The site on this hydrogenase expression/formation protein from Alphaproteobacteria posed a mixed chemical problem. Leucine, valine, proline and tryptophan side chains lay among charged groups, so a binder had to cover greasy surface without stranding the charges beside it.

Target sequence: MTHPLVTRLTEEFGYPALTTEAEIAAFTEAPGTHVIFVPGDARRNLETPDVAVVLPELRQAFQGRFDCAVAADSIETGLRESTGVLKTPSLIFFRDGQVLGGIPKVRDWSDYVDRITQLLSQPLAAE

Starting minibinder, 63 residues: SDANLAQLSRILISRLEFYLPEDRQRVIRRARRALREAAGSRDPEVRRLVRELRQKVREAEAQ

All structures and binding outcomes here were computed, not measured. Each design was compared with the reference, the best design up to that point. Target residues are labelled as such, and all others are the binder's.

## Design 1: L12F+Y19F

L12F+Y19F was predicted to bind far worse than the starting reference. L12 in helix 1 had rested on target D50 and V53, while loop residue Y19 had covered target L5, P49 and V53 and hydrogen-bonded to target D50. The variant could not be placed reliably, and neither replacement could be blamed alone.

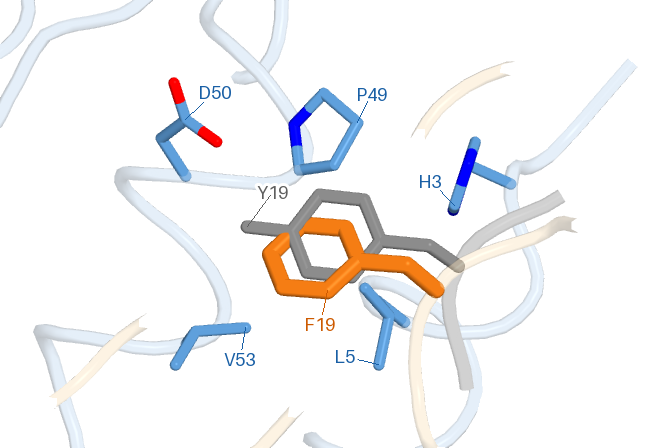
Y19F, with the old side chain gray, the new one orange, and target H3, L5, P49, D50 and V53 blue. Only one of the repeated predictions is pictured each time, with dashes for its possible hydrogen bonds; the text follows the consensus of the predictions, so the two can differ.

## Design 2: R15Y

For predicted binding, R15Y was highly detrimental. In helix 1, R15 had formed a salt bridge with target E57, although near the like charge of target R8. In a shifted pose, tyrosine met target L5 and P49 and hydrogen-bonded to target D50 and the target L46 backbone. These contacts apparently could not replace a positive charge.

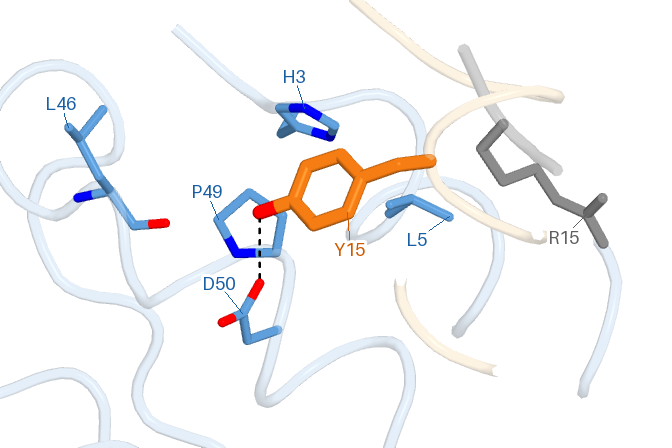
R15Y near target L5, L46, P49 and D50, with the old binder overlaid on the new pose.

## Design 3: R15W

Per the model, R15W probably impaired recognition of the target. Tryptophan lay against target H3, L5 and P49 and hydrogen-bonded to target D50. Again the binder moved and the salt bridge vanished, suggesting that charge mattered more here than aromatic surface.

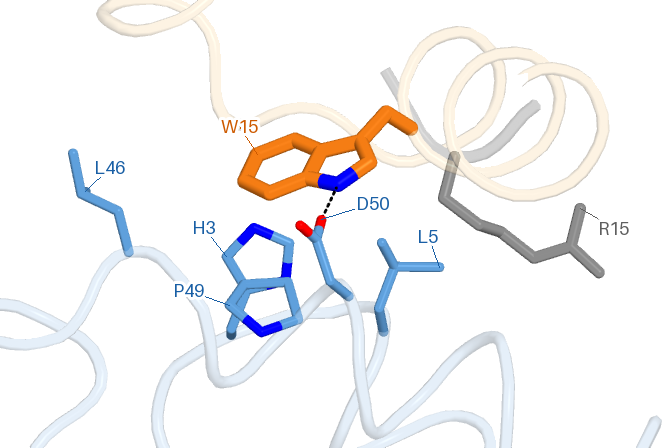
R15W near target H3, L5, P49 and D50, with the old binder overlaid on the new pose.

## Design 4: R15W+D23Q

The modelled hold of R15W+D23Q was far looser than the reference's. Q23 in helix 2 hydrogen-bonded to target H3, which aspartate had only grazed. W15 met target L5 and P49 without bonding to target D50, and in the altered pose I11 left target W109.

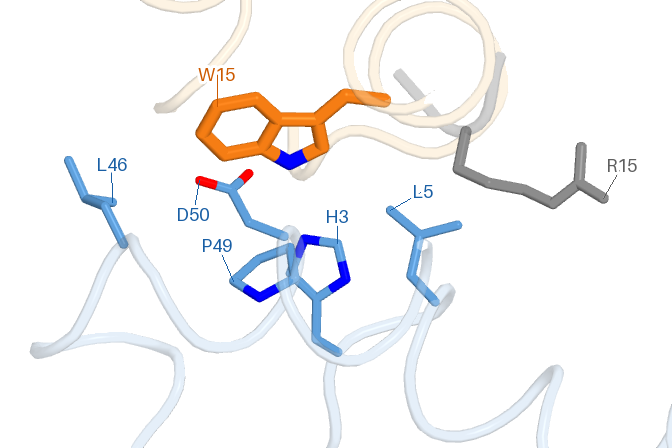
R15W near target L5 and P49, with the old binder overlaid on the new pose.

## Design 5: N4Y+Q7W

With N4Y+Q7W, the computed interaction was greatly weakened. In helix 1, N4 had hydrogen-bonded to target S110, and Q7 had leaned on target W109. No dependable pose emerged; two large rings may have been too much for this end of the site.

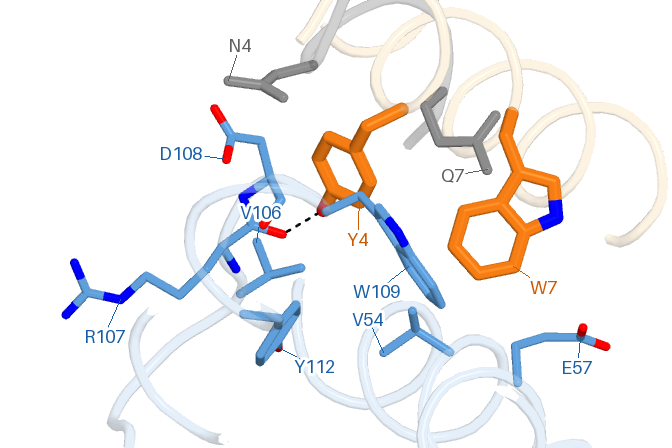
N4Y+Q7W near target V54, E57, D108 and W109.

## Design 6: N4K+L12H

N4K+L12H was predicted to bind far worse than the reference. It removed both the amide that bonded to target S110 and the leucine covering target V53. The resulting pose was too uncertain for its contacts to explain the loss.

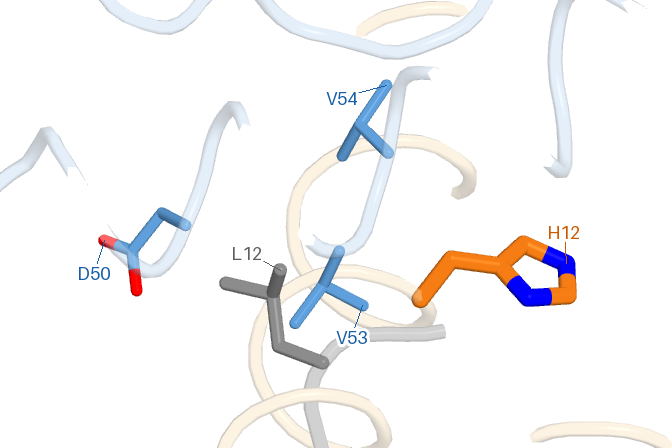
L12H near target D50, V53 and V54, with the variant overlaid on the earlier pose.

## Design 7: N4H+Y19V

N4H+Y19V was detrimental to modelled binding. H4 only brushed target D108, losing the hydrogen bonds to target S110, and the short V19 kept none of tyrosine's contacts. The binder shifted, and either loss could have contributed.

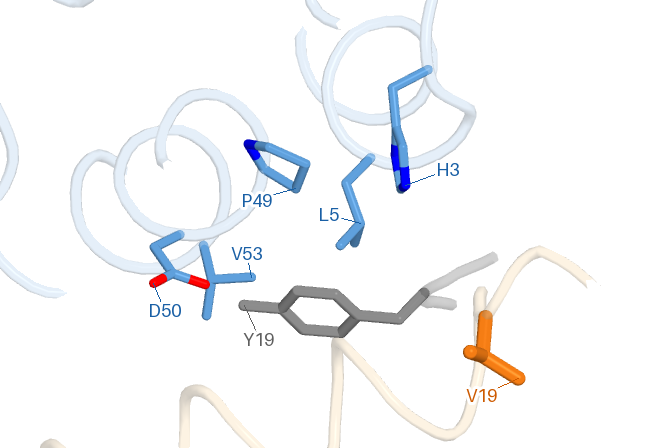
Y19V near target L5, P49, D50 and V53.

## Design 8: N4H+L8V

The model suggested that N4H+L8V impaired recognition. Position 8 in helix 1 traded target V106 for target D108 and W109. H4 touched target W109 and S110 without asparagine's hydrogen bonds, a plausible cost that was not tested alone.

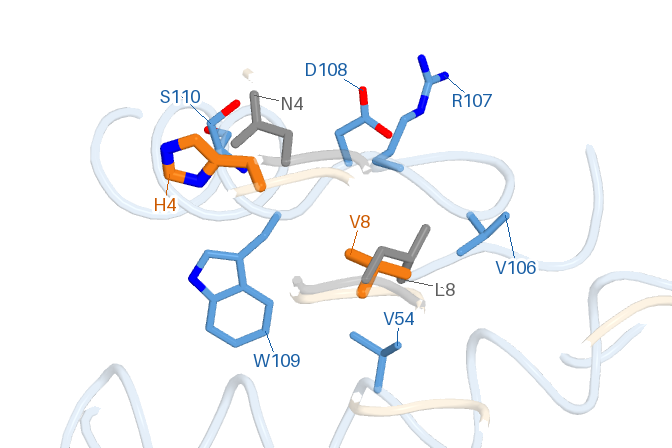
N4H+L8V near target V106, D108, W109 and S110.

## Design 9: Y19R

The predicted hold of Y19R was far firmer, and it became the reference. Unlike tyrosine, arginine made no lasting target contact. The binder settled differently: N4 gained a hydrogen bond to the target W109 backbone while losing one to target S110, and Q7 reached target V54 and the target R107 backbone. The benefit was presumably indirect, since R19's own contacts did not explain it.

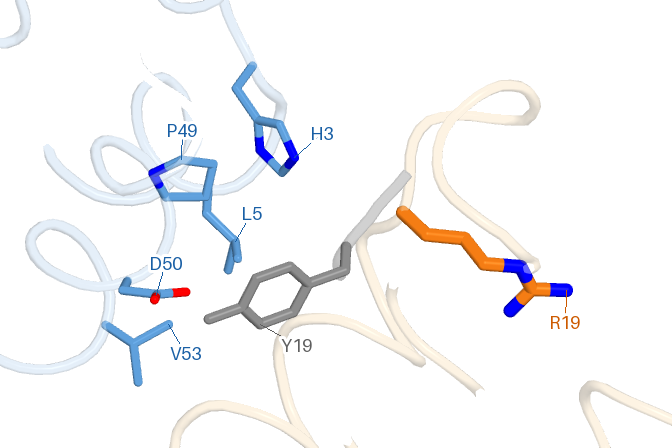
Y19R near target L5, P49, D50 and V53.

## Design 10: R26V

With R26V, the computed interaction was roughly preserved, and the reference stayed. R26 in helix 2 had lain against target L46, whereas valine found no steady partner. That contact therefore seemed dispensable.

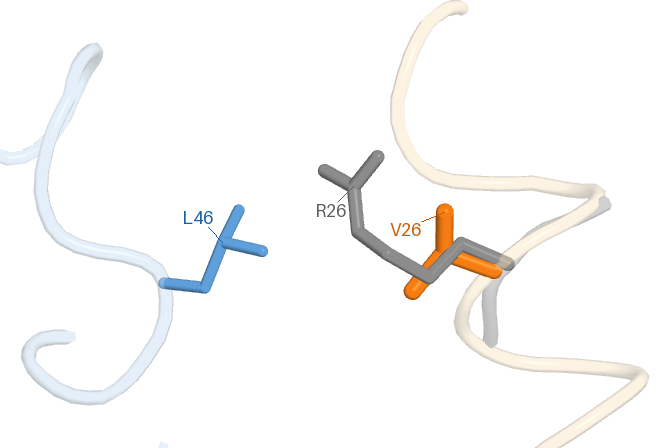
R26V near target L46.

## Design 11: R26K+R30K

R26K+R30K was predicted to bind far worse. K26 only skimmed target L46, and K30, also in helix 2, lost arginine's salt bridge to target D50. Given the tolerance of R26V, position 30 was the likelier cause: lysine keeps the charge but lacks arginine's reach and forked hydrogen-bonding group.

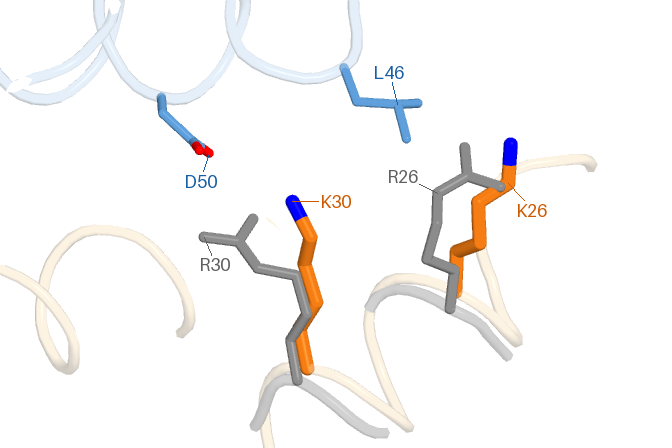
R26K+R30K near target L46 and D50.

## Design 12: A3F+R30K

For expected binding, A3F+R30K was strongly detrimental. F3 in helix 1 settled onto target W109, which alanine had scarcely reached, but the bridge from position 30 to target D50 disappeared again. This pointed to R30K without isolating it.

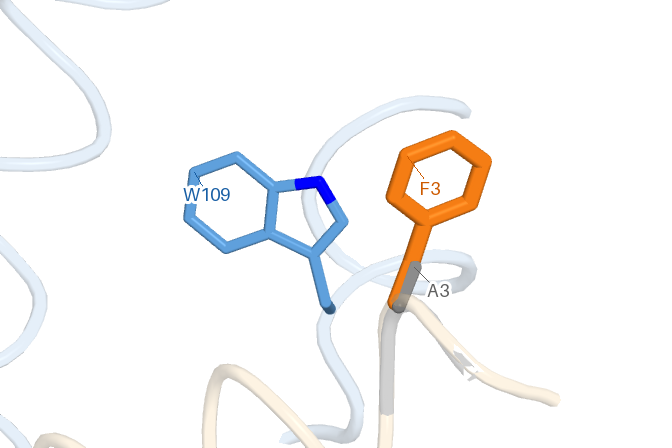
A3F near target W109.

## Design 13: N4D+R26E

Per the model, N4D+R26E probably impaired recognition. D4 kept the hydrogen bonds to the backbone of target W109 and S110 and added one to that serine's side chain, but put negative charge beside target D108. E26 lost touch with target L46. Adding two acids opposite a partly acidic surface may have been the cost.

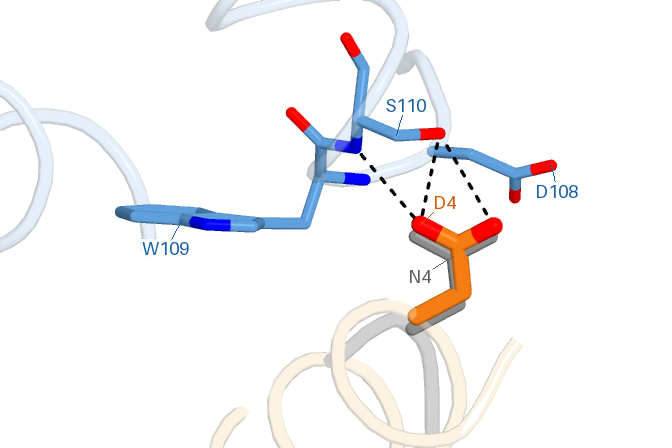
N4D near target D108, W109 and S110.

## Design 14: S14V+R47V

The modelled hold of S14V+R47V was far looser. S14 in helix 1 had fitted against target L5 and V53, while R47 in helix 3 had no persistent target contact. Without a trustworthy pose, the cause remained open.

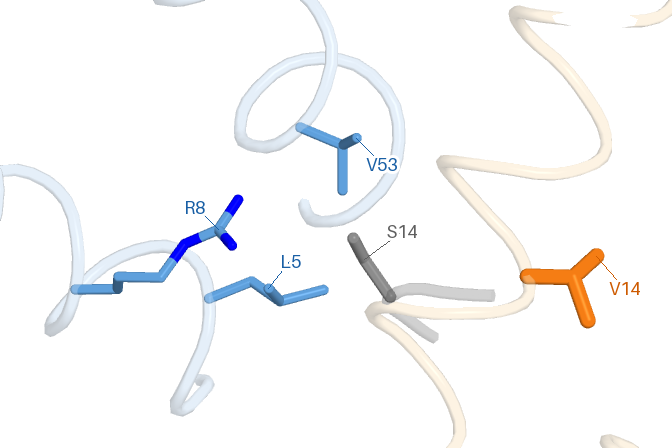
S14V near target L5, R8 and V53, with the variant overlaid on the earlier pose.

## Design 15: Q7M+F18Y

With Q7M+F18Y, the computed interaction was strengthened, and both replacements joined Y19R in the reference. M7 gave up glutamine's hydrogen bonds to the target backbone and lay across target V54, E57 and W109, a largely nonpolar patch suited to methionine. In the loop, Y18 retained phenylalanine's contacts with target P4, L5 and R8, and its hydroxyl bonded to target E12. Either replacement, or both, could have supplied the gain.

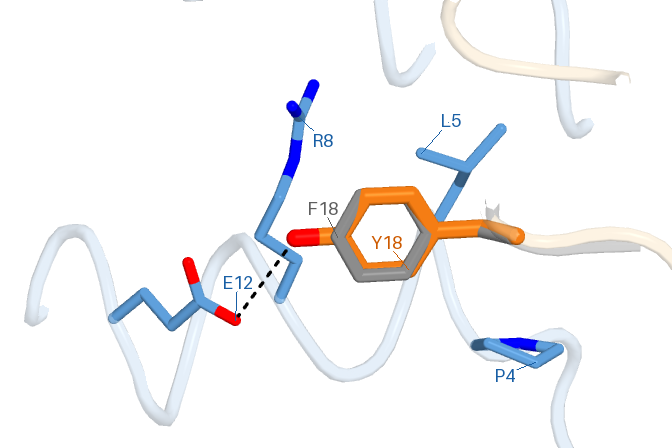
F18Y near target P4, L5, R8 and E12.

## Design 16: S14V

S14V alone was predicted to bind worse than the new reference. Valine kept target V53 but lost target L5, while I11 left target V54 and R15 left target L5. The branched side chain perhaps prevented helix 1 from seating closely.

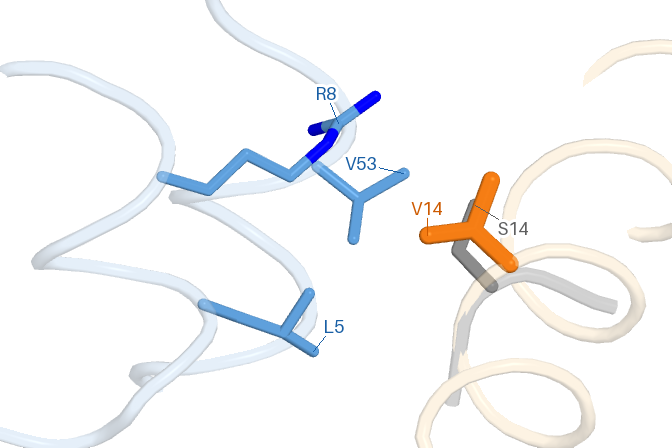
S14V near target L5, R8 and V53.

## Design 17: R10L

R10L was severely detrimental to predicted binding. In helix 1, leucine pressed against target V53 and E57, which arginine had only grazed. However, N4 lost a hydrogen bond to target S110, M7 left target E57, and R15 left target L5. Disturbed neighbors, or lost positive charge near target E57, may have outweighed the added packing.

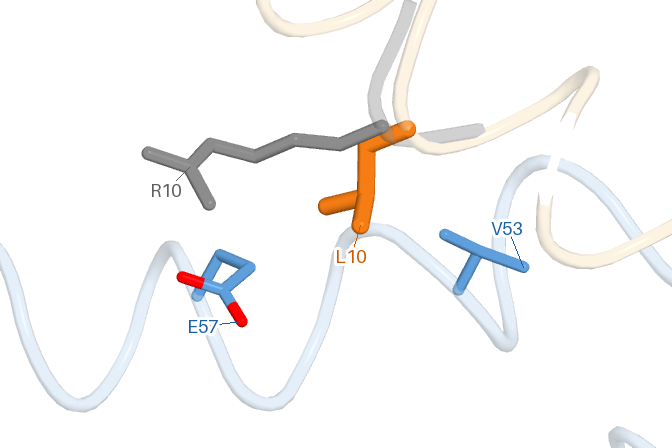
R10L near target V53 and E57.

## Design 18: N4D+L8K

The model suggested that N4D+L8K left recognition about intact, and it was not carried forward. D4 reproduced asparagine's hydrogen bonds despite the nearby charge of target D108. Neither leucine nor lysine at position 8 steadily engaged the target, which may explain the tolerance there.

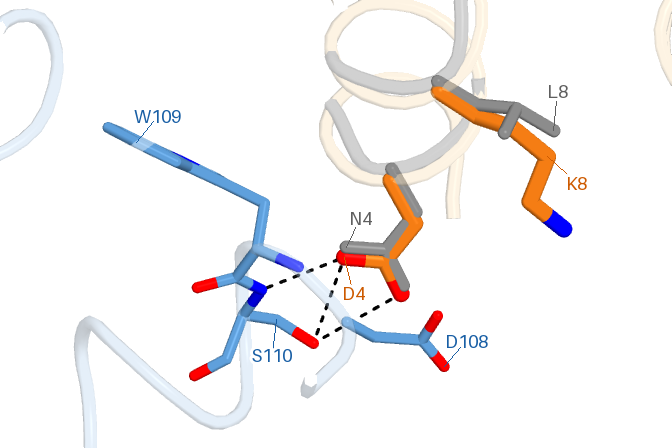
N4D+L8K near target D108, W109 and S110.

## What the predictions favored

The best design overall was Q7M+F18Y+Y19R, predicted to bind far better than the start, with a confidently modelled interface.

Final sequence: SDANLAMLSRILISRLEYRLPEDRQRVIRRARRALREAAGSRDPEVRRLVRELRQKVREAEAQ

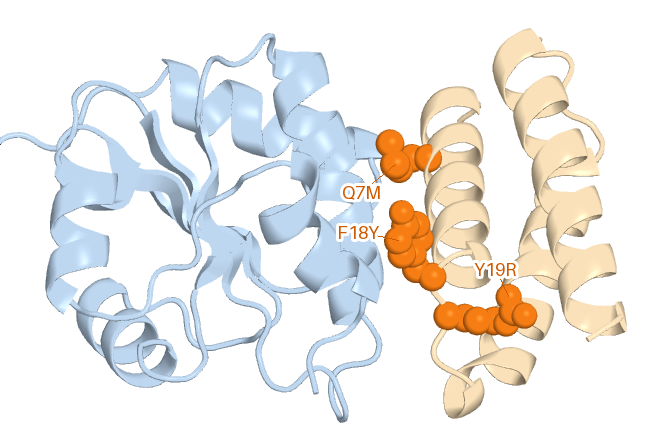
The final complex, with the target pale blue, the binder pale orange, and the Q7M+F18Y+Y19R side chains as orange spheres.

The predictions favored a nonpolar center with polar anchors around it. M7 and I11 together covered target V53, V54 and W109, with a small serine at 14. At one end, position 4 suited a short hydrogen-bonding side chain, asparagine or, in one pairing, aspartate. At the other, Y18 and L20 covered the target's N-terminal stretch, with tyrosine reaching target E12. Arginines at 15 and 30 both formed salt bridges with target D50 in the final pose, and arginine was also preferred at 10 and 19 despite little direct contact.

The predictions disfavored aromatics at 15, valine at 14 and leucine at 10. Lysine at 30 and larger residues at 4 also looked worth avoiding, although they appeared only in paired replacements. Extra local contacts often failed to improve predicted binding when salt bridges or neighboring contacts were lost.